# Changing side chains in a minibinder against a DUF1643 protein

The target was a DUF1643 domain-containing protein from Bacillaceae.

Target sequence: MKIIKSIIKTEVIYDEKMKNKYVVRKEWDKSKRKAIVLMKNAGLADGIVQDQSTMYVMNNLSKLGYGSVIIMNLLPSLEGKNTNESATENLKCVQEEVTKVKTVAYDNGYFPR

Starting binder sequence: QGQVWLYGLEDEPDDEEPSDEPALRQIHDLRVAARRRARASPKGGMLSAEDFAEILREVRELARRR

This is the structural model for those sequences.
């Protein structure tokens, strides 16, 4: 019998009232490349709960040889109530993460089957 | 080499009226510019970090000059 242990490290950055989700970081293989995925709206995923978009992205990035992903949203509100203040803070997060990586983006985000 | 993937940005029109709120306007301009450049890319919707950072800087500079 052989046991293989796997860990997915997840960090989520919210505002203080947890009404805005700015960044989701997931890491499953430190030896592999990092990707940024930029989405339009914040989904319901948190540190434990996954949503369909996050699962789709992770599975496809893993297939393409990535070991981590940073998921950010253009519109951070979980309730659809984006404000100038939350958008300002979100743009700071986007800028900070982009300066940390060399990146390439897909239009509309579709992955090969 | 990291990559920025644009997911779910296809379905909005480029001519939608942006918000008067400065940061929301920047987000709109960023979405439009990033989509446009990704569509022109030889790799079909991928941008380098440098290209995306340049778009972000241009959008923020325009907002500063409002």
């Amino acid at each position: 019998m052989k046991i293989i242990k796997s860990i997915i490290k997840t960090e989520v950055i919210y505002d203080e009232k947890m009404k805005n989700k700015y960044v989701v970081r997931k890491e499953w293989d430190k030896s592999k490349r990092k990707a940024i995925v930029l989405m339009k709206n914040a989904g319901l995923a948190d540190g434990i709960v996954q949503d369909q978009s996050t699962m789709y992205v992770m599975n496809n990035l893993s297939k393409l040889g990535y070991g981590s992903v940073i998921i950010m949203n253009l519109l951070p509100s979980l309730e659809g109530k984006n404000t100038n203040e939350s958008a300002t803070e979100n743009l700071k997060c986007v800028q900070e993460e982009v300066t940390k990586v060399k990146t390439v983006a897909y239009d509309n985000g579709y992955f090969p089957r | 080499q990291g990559q920025v993937w644009l997911y779910g940005l296809e379905d909005e029109p480029d001519d939608e009226e942006p918000s008067d709120e400065p940061a929301l306007r920047q987000i709109h301009d960023l979405r439009v510019a990033a989509r446009r450049r990704a569509r022109a890319s030889p790799k079909g919707g991928m941008l380098s970090a440098e290209d995306f950072a340049e778009i972000l800087r241009e959008v923020r500079e325009l907002a500063r000059r409002r």

All structures and binding effects described here were computed, and only experiments could confirm them.

## A53R

The first variant changed A53, in the binder's second helix, which only grazed target V98. With arginine there, the modelled interaction got stronger. R53 hydrogen-bonded to the backbone of V98, and binder Y7 gained contact with target F111. The longer side chain probably bridged a gap that alanine could not. This variant became the parent sequence, the base for further changes.

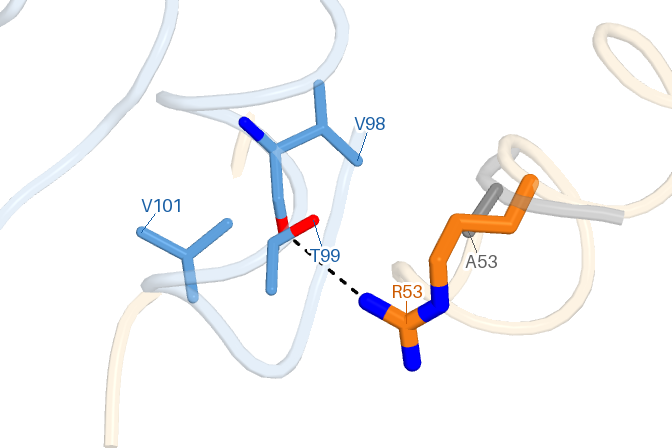
A53R beside target V98, T99 and V101, with the old side chain in gray, the new one in orange and target residues in blue. Here and below, any dashes link polar atoms that lie close in one sampled model; some don't hold up in repeat predictions, and the text doesn't count them.

## G2V

Binder G2, just ahead of the strand, formed backbone hydrogen bonds with target T103. Valine left the modelled interaction about as strong as before, and the parent sequence was kept. The binder shifted, bringing V2 against target P112 while binder Q3 and V4 lost their contacts with target I36. The gain and losses may have cancelled.

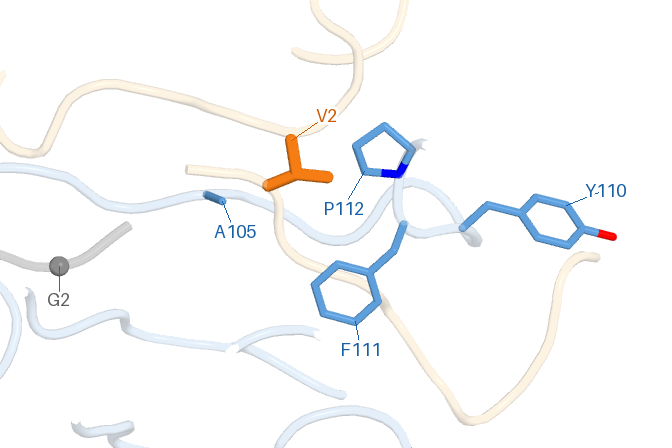
G2V with target A105, Y110, F111 and P112, the old binder superimposed on the new pose.

## L6Y+L24Y+A34F+S48T

Binder L6, in the strand, lay against target L38, A105 and Y106. In the first helix, L24 touched target N82 and A87, and A34 touched target Y106, while loop residue S48 shared a backbone hydrogen bond with target V104. The modelled interaction became far weaker, and the variant was dropped. The binder could not be placed reliably, so its new contacts were unknown. Three added aromatic rings may have crowded the interface, but no single change could be blamed.

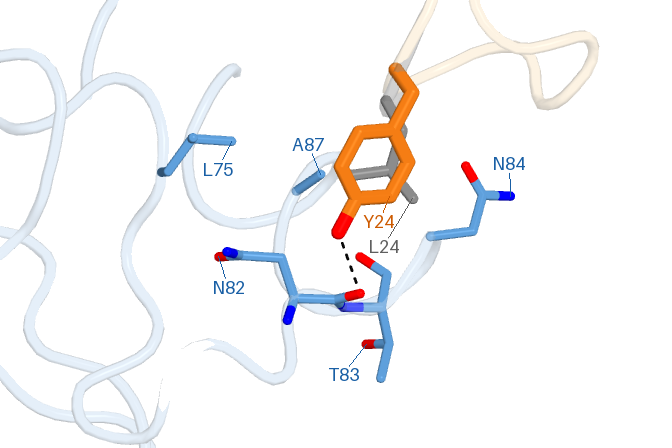
L24Y with target L75, N82, T83, N84 and A87.

## A34L

In the binder's first helix, A34 rested on target Y106. Leucine strengthened the modelled interaction and entered the parent sequence. A larger aliphatic side chain can bury more nonpolar surface, but the contacts did not explain this gain: L34 only brushed target L38, and binder Y7 lost contact with target F111.

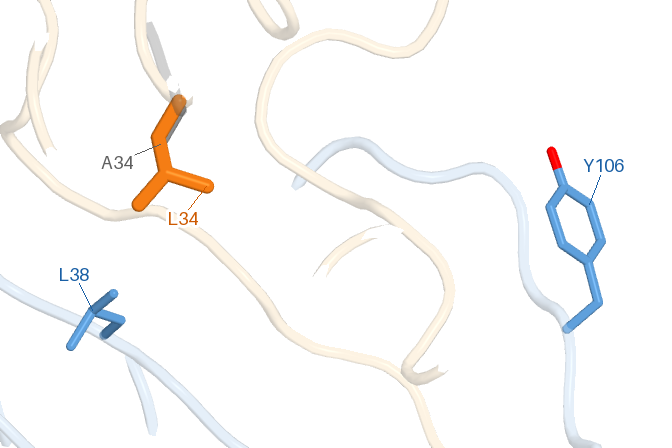
A34L with target L38 and Y106.

## E50D

E50, in the binder's second helix, had no lasting contact with the target. Shortening it to aspartate made little difference to the modelled interaction, and the parent sequence stood. D50 found no partner either, so in this setting the target probably encountered much the same binder surface.

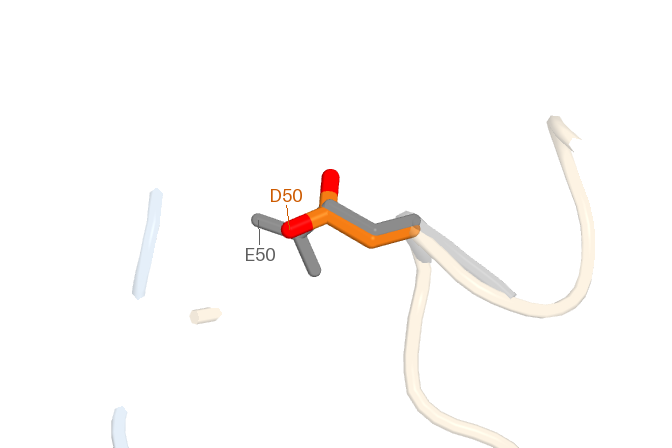
E50D, with no target residue near enough to be drawn.

## Q3K+L6G+E21R+A23R

In the binder's strand, Q3 hydrogen-bonded to target I36 and Y66, and L6 touched target L38. Loop residue E21 met target N84, while A23 in the first helix contacted target N84, A87 and T88. Together, the changes made the modelled interaction far weaker and were discarded.

R23 added a hydrogen bond to target T88, but K3 had no stable partner, and G6 and R21 only skimmed the target. Binder W5 and Y7 also lost their backbone hydrogen bonds to target L38. Disrupted strand pairing was a likely cause, perhaps because flexible glycine supports a strand poorly.

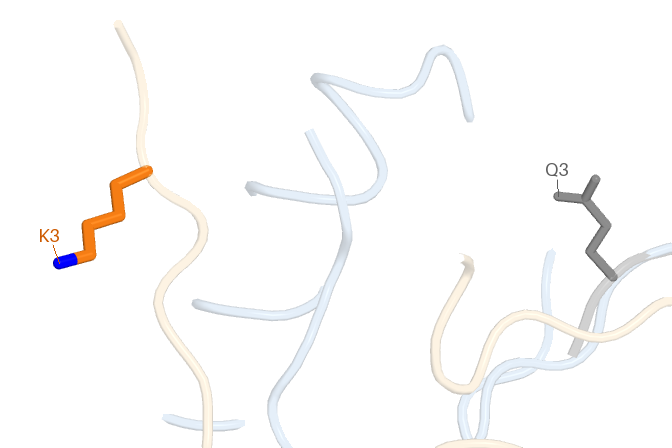
Q3K, with the old binder superimposed on the new pose and no target residue close enough to draw.

## Q26E

Q26, in the binder's first helix, leaned on target L91. The modelled interaction was essentially unchanged with glutamate, which was not adopted. E26 kept the L91 contact, suggesting that the similar shape mattered more than the charge. New contacts elsewhere, with target Y106 and D107, brought no evident benefit.

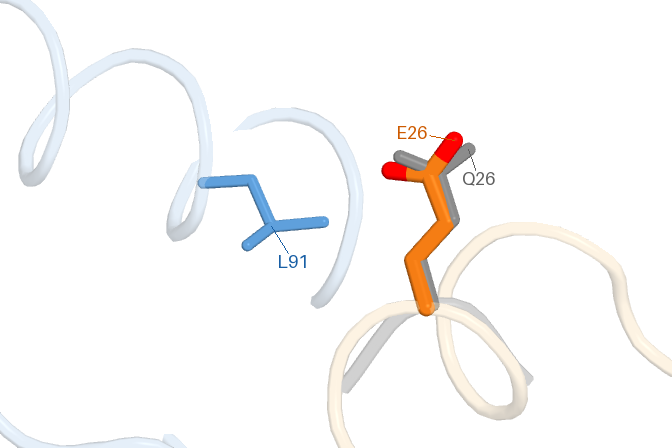
Q26E beside target L91.

## L6V+R53K

Binder L6 touched target L38, while R53 lay against target V98 and hydrogen-bonded to the backbones of V98 and V101. The variant roughly matched the parent sequence in modelled strength and did not replace it. V6 kept the L38 contact and reached target Y106. K53 touched target V98 and T99 without the hydrogen bonds. Both changes preserved the general character of the side chain, which may explain why they were tolerated.

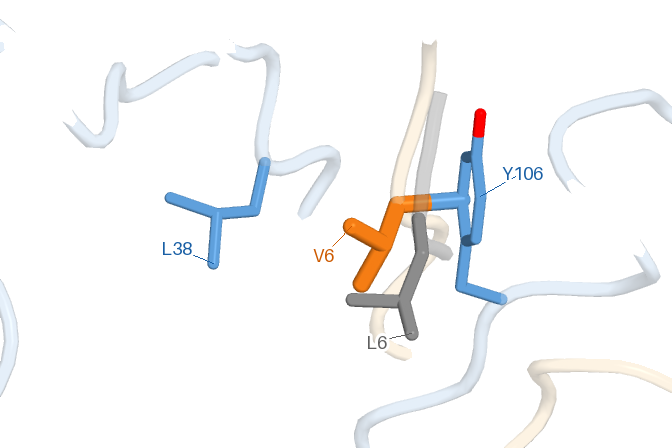
L6V with target L38 and Y106.

## F52L+L56R

In the binder's second helix, F52 sat against the nonpolar target residues L38, V94 and V98, and L56 touched target Q95. This pair weakened the modelled interaction and was set aside. L52 now lay along target V101 through V104, and R56 contacted target V98 and hydrogen-bonded to the T99 backbone. Binder R53 lost its hold on V98. The helix appeared to have slid from its hydrophobic seat, though the variant did not show which change moved it.

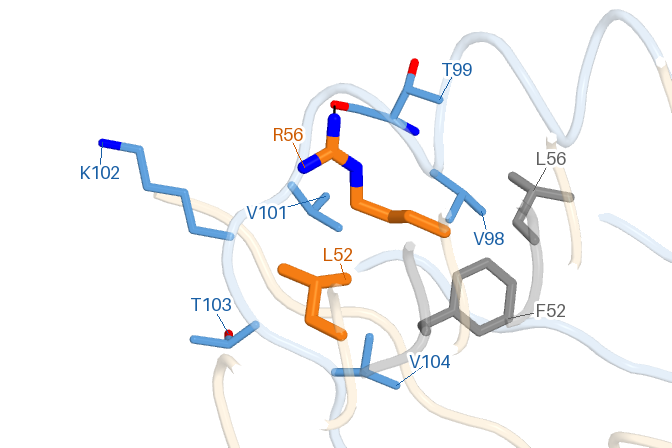
F52L+L56R with target V98, T99, V101, K102, T103 and V104, the old binder superimposed on the new pose.

## G2V+W5F+E50D+R53E

Binder G2 hydrogen-bonded to target T103. W5 paired through its backbone with target I36 and L38, and its contacts included target V37, L61, L64 and F111. Binder E50 had no regular partner, and R53 bonded to the backbones of target V98 and V101. The modelled interaction got stronger, and all four changes passed into the parent sequence.

In a shifted pose, V2 touched target I36 and V101, and F5 kept the strand pairing while lying against target A35, V37, L61 and Y66. D50 and E53 both formed salt bridges with target K102, and E53 hydrogen-bonded to target Q95 and T99. Matching the lysine's positive charge plausibly helped, although the credit could not be divided. G2V and E50D had each been neutral alone, yet found new partners in this combination.

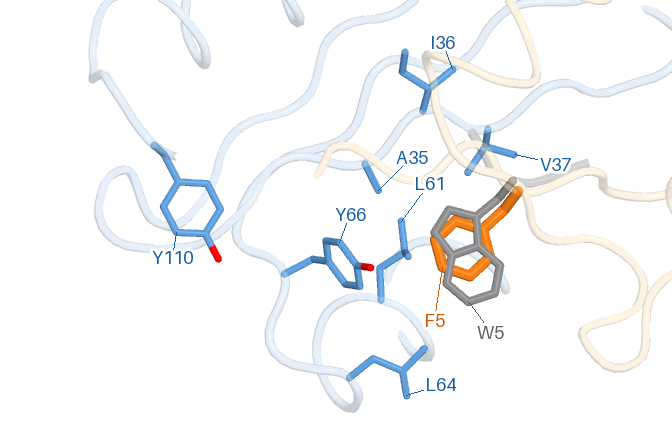
W5F with target A35, I36, V37, L61, L64, Y66 and Y110.

## L30F

L30, in the binder's first helix, rested against target L74. Phenylalanine made the modelled interaction far weaker, so leucine stayed. F30 touched target L38 as well as L74, but in the second helix binder A49 lost target K102, and E53 lost its contacts with target Q95 and V98. The bulky ring may have gained local contact at the cost of displacing that helix.

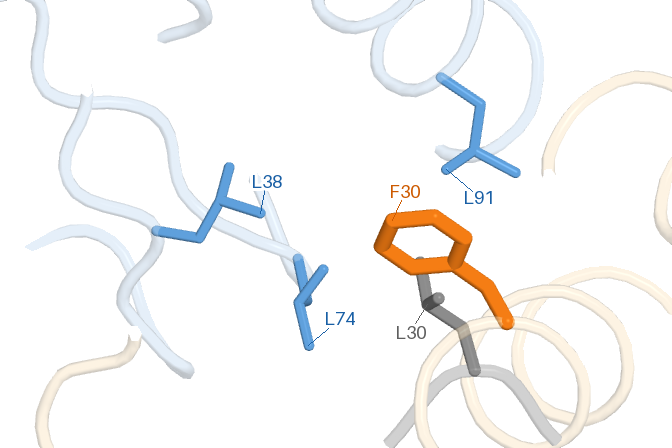
L30F with target L38, L74 and L91.

## M46A

Binder loop residue M46 had no persistent target contact in the parent sequence. Trimming it to alanine left the modelled interaction about level, and the change was not retained. A46 also stayed clear of the target, suggesting that this side chain contributed little to the interface in this pose.

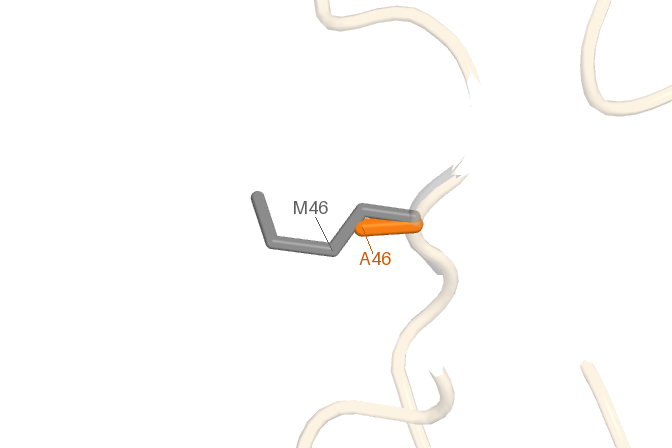
M46A, with no target residue within drawing distance.

## V2Y+Y7F

Binder V2 touched target I36 and V101. Y7, in the strand, paired with the backbone of target L38 and lay against target M39, S53, Y56 and V57. The result was a weaker modelled interaction, and the parent sequence remained. The pose shifted, with Y2 additionally reaching target K34 and I70, and F7 losing V57. Either the added bulk at position 2 or the missing hydroxyl at position 7 could have been responsible.

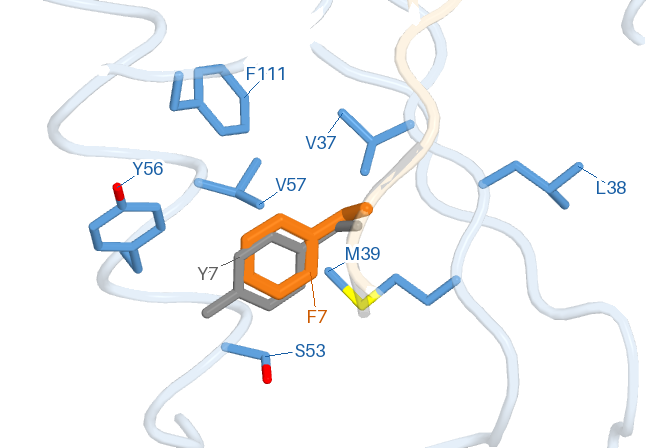
Y7F with target V37, L38, M39, S53, Y56, V57 and F111.

## L24F+E53D

Binder L24 contacted target N82, T83 and A87. E53 hydrogen-bonded to target Q95 and T99 and formed a salt bridge with target K102. The modelled interaction weakened, and neither change was kept. F24 added contact with target L75, but binder I27 lost target A87. D53 retained the salt bridge and the Q95 bond while losing T99. Aspartate's shorter reach, crowding by the ring, or both may have hurt.

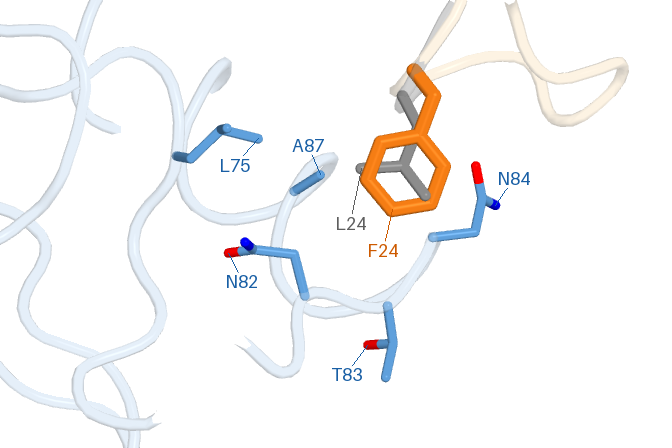
L24F with target L75, N82, T83, N84 and A87.

## E21H

E21, in the loop before the binder's first helix, lay against target N84. With histidine the modelled interaction got weaker, and glutamate was retained. H21 still touched N84, so the contacts offered no clear explanation. Loss of the negative charge or a different side-chain shape might have mattered.

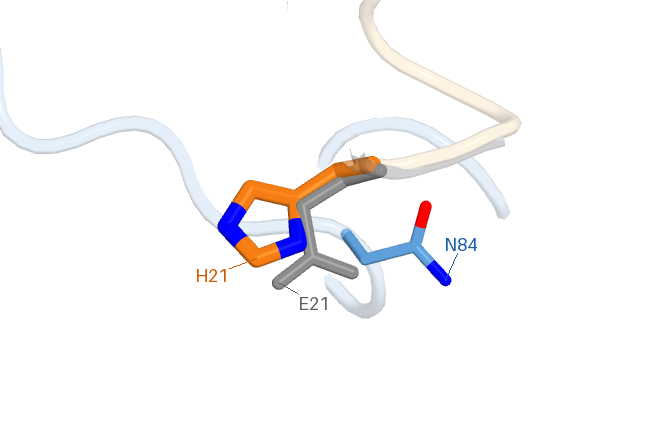
E21H beside target N84.

## V4I+L24Y

V4, in the binder's strand, touched target I36, and L24 met target N82, T83 and A87. The modelled interaction came out far weaker, and the variant was dropped. Yet in the shifted pose I4 reached target V98 and V104 and formed backbone hydrogen bonds with target A105 and Y106, while Y24 hydrogen-bonded to target N82. Binder E53 lost its bond to target Q95.

The larger side chains may have forced a poorer overall fit. This was the third weaker variant with an aromatic residue at position 24, although each had carried other changes too.

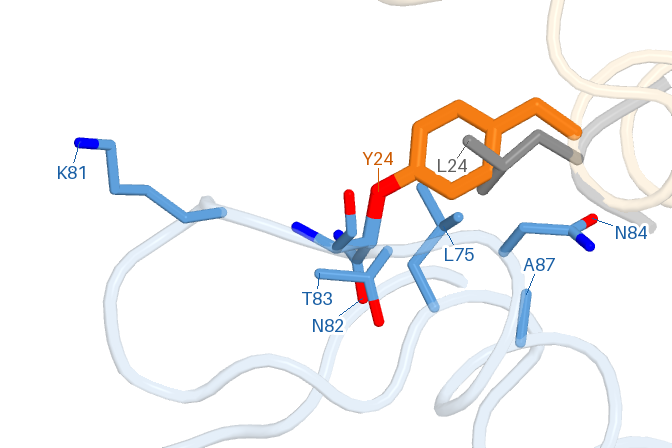
L24Y with target L75, K81, N82, T83, N84 and A87.

## E21D+R31E

Binder E21 touched target N84. R31, in the first helix, lay against target L74 and K40, placing two positive charges close together. The modelled interaction neither strengthened nor weakened appreciably, and the parent sequence was kept. D21 still touched N84, and E31 formed a salt bridge with K40. Any benefit of that pairing may have been offset, since binder L9 lost target M39 and E53 lost its hydrogen bond to target T99.

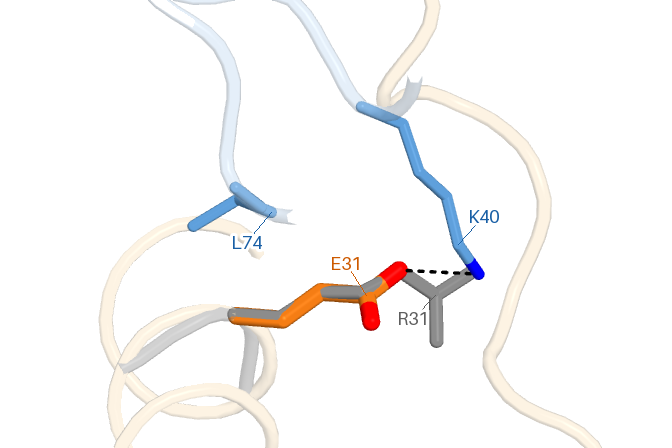
R31E with target K40 and L74.

## E21D

This variant changed only binder E21, the loop residue against target N84. On its own, aspartate weakened the modelled interaction and was rejected. D21 kept the N84 contact, leaving the cause unclear. Because aspartate preserved the charge and histidine had also done worse, glutamate's length or shape probably mattered. The comparison also suggested that R31E had compensated for E21D in the preceding variant.

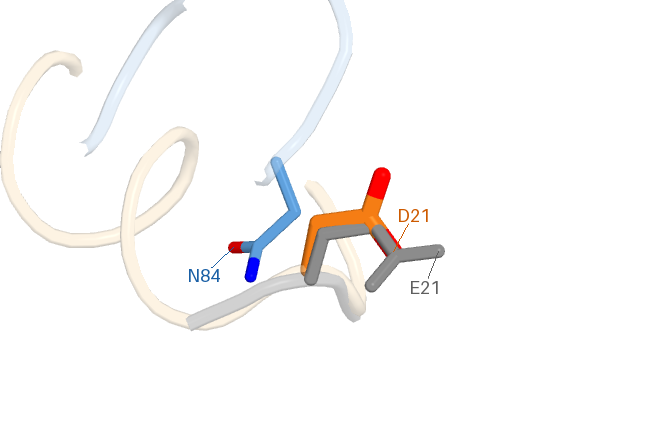
E21D beside target N84.

## Q3A+F52L

Binder Q3 shared a backbone hydrogen bond with target I36, and F52 sat against target L38, V94 and V98. The modelled interaction grew stronger, and the variant became the parent sequence. A3 kept the backbone bond and touched target Y66. L52 nestled against target I36, L38 and V98, and binder V4 also reached L38.

Smaller side chains may have let the strand and helix settle closer to the target. F52L had been part of a weaker variant alongside L56R, so its effect may have depended on the surrounding sequence, or Q3A may have supplied the gain.

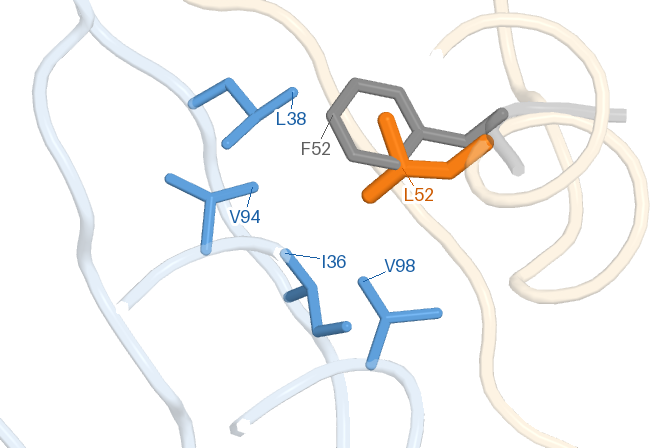
F52L with target I36, L38, V94 and V98.

## G2V+Q3A+W5F+A34L+E50D+F52L+A53E in combination

That last variant was the best overall, with a modelled interaction far stronger than that of the starting binder and a confidently predicted interface.

Final binder sequence: QVAVFLYGLEDEPDDEEPSDEPALRQIHDLRVALRRRARASPKGGMLSADDLEEILREVRELARRR

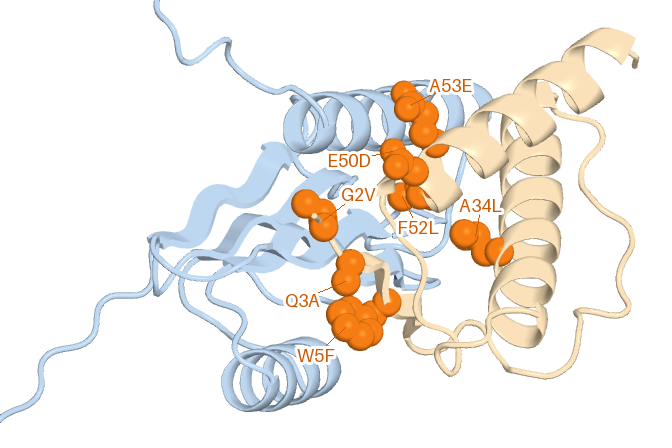
The whole final complex, with the target in pale blue, the binder in pale orange and side chains that differ from the start as orange spheres.

## What the predictions favored for this target

The predictions favored a binder strand whose positions 3, 5 and 7 paired with the backbone of target I36 and L38. The best design had small to medium nonpolar side chains at 2, 3, 4 and 6, phenylalanine at 5 against target L61 and Y66, and tyrosine at 7 against target M39, S53 and Y56.

In the binder's first helix, aliphatic L24, I27, L30 and L34 covered target L38, L74, L75, A87 and L91, and glutamate was preferred at nearby loop position 21. The second helix combined a hydrophobic residue at 52, near target L38 and V98, with acidic residues at 50 and 53 facing target K102. Long polar side chains fared best at 53.

The predictions argued against phenylalanine at binder position 30 and histidine or aspartate at 21, each tested alone. Aromatic residues at 24, glycine at 6 and arginine at 56 were also suspect, though seen only in combinations. Added bulk often created contacts while weakening the modelled interaction, so the favored side chains were those that fitted while preserving the strand pairing and the seating of both helices.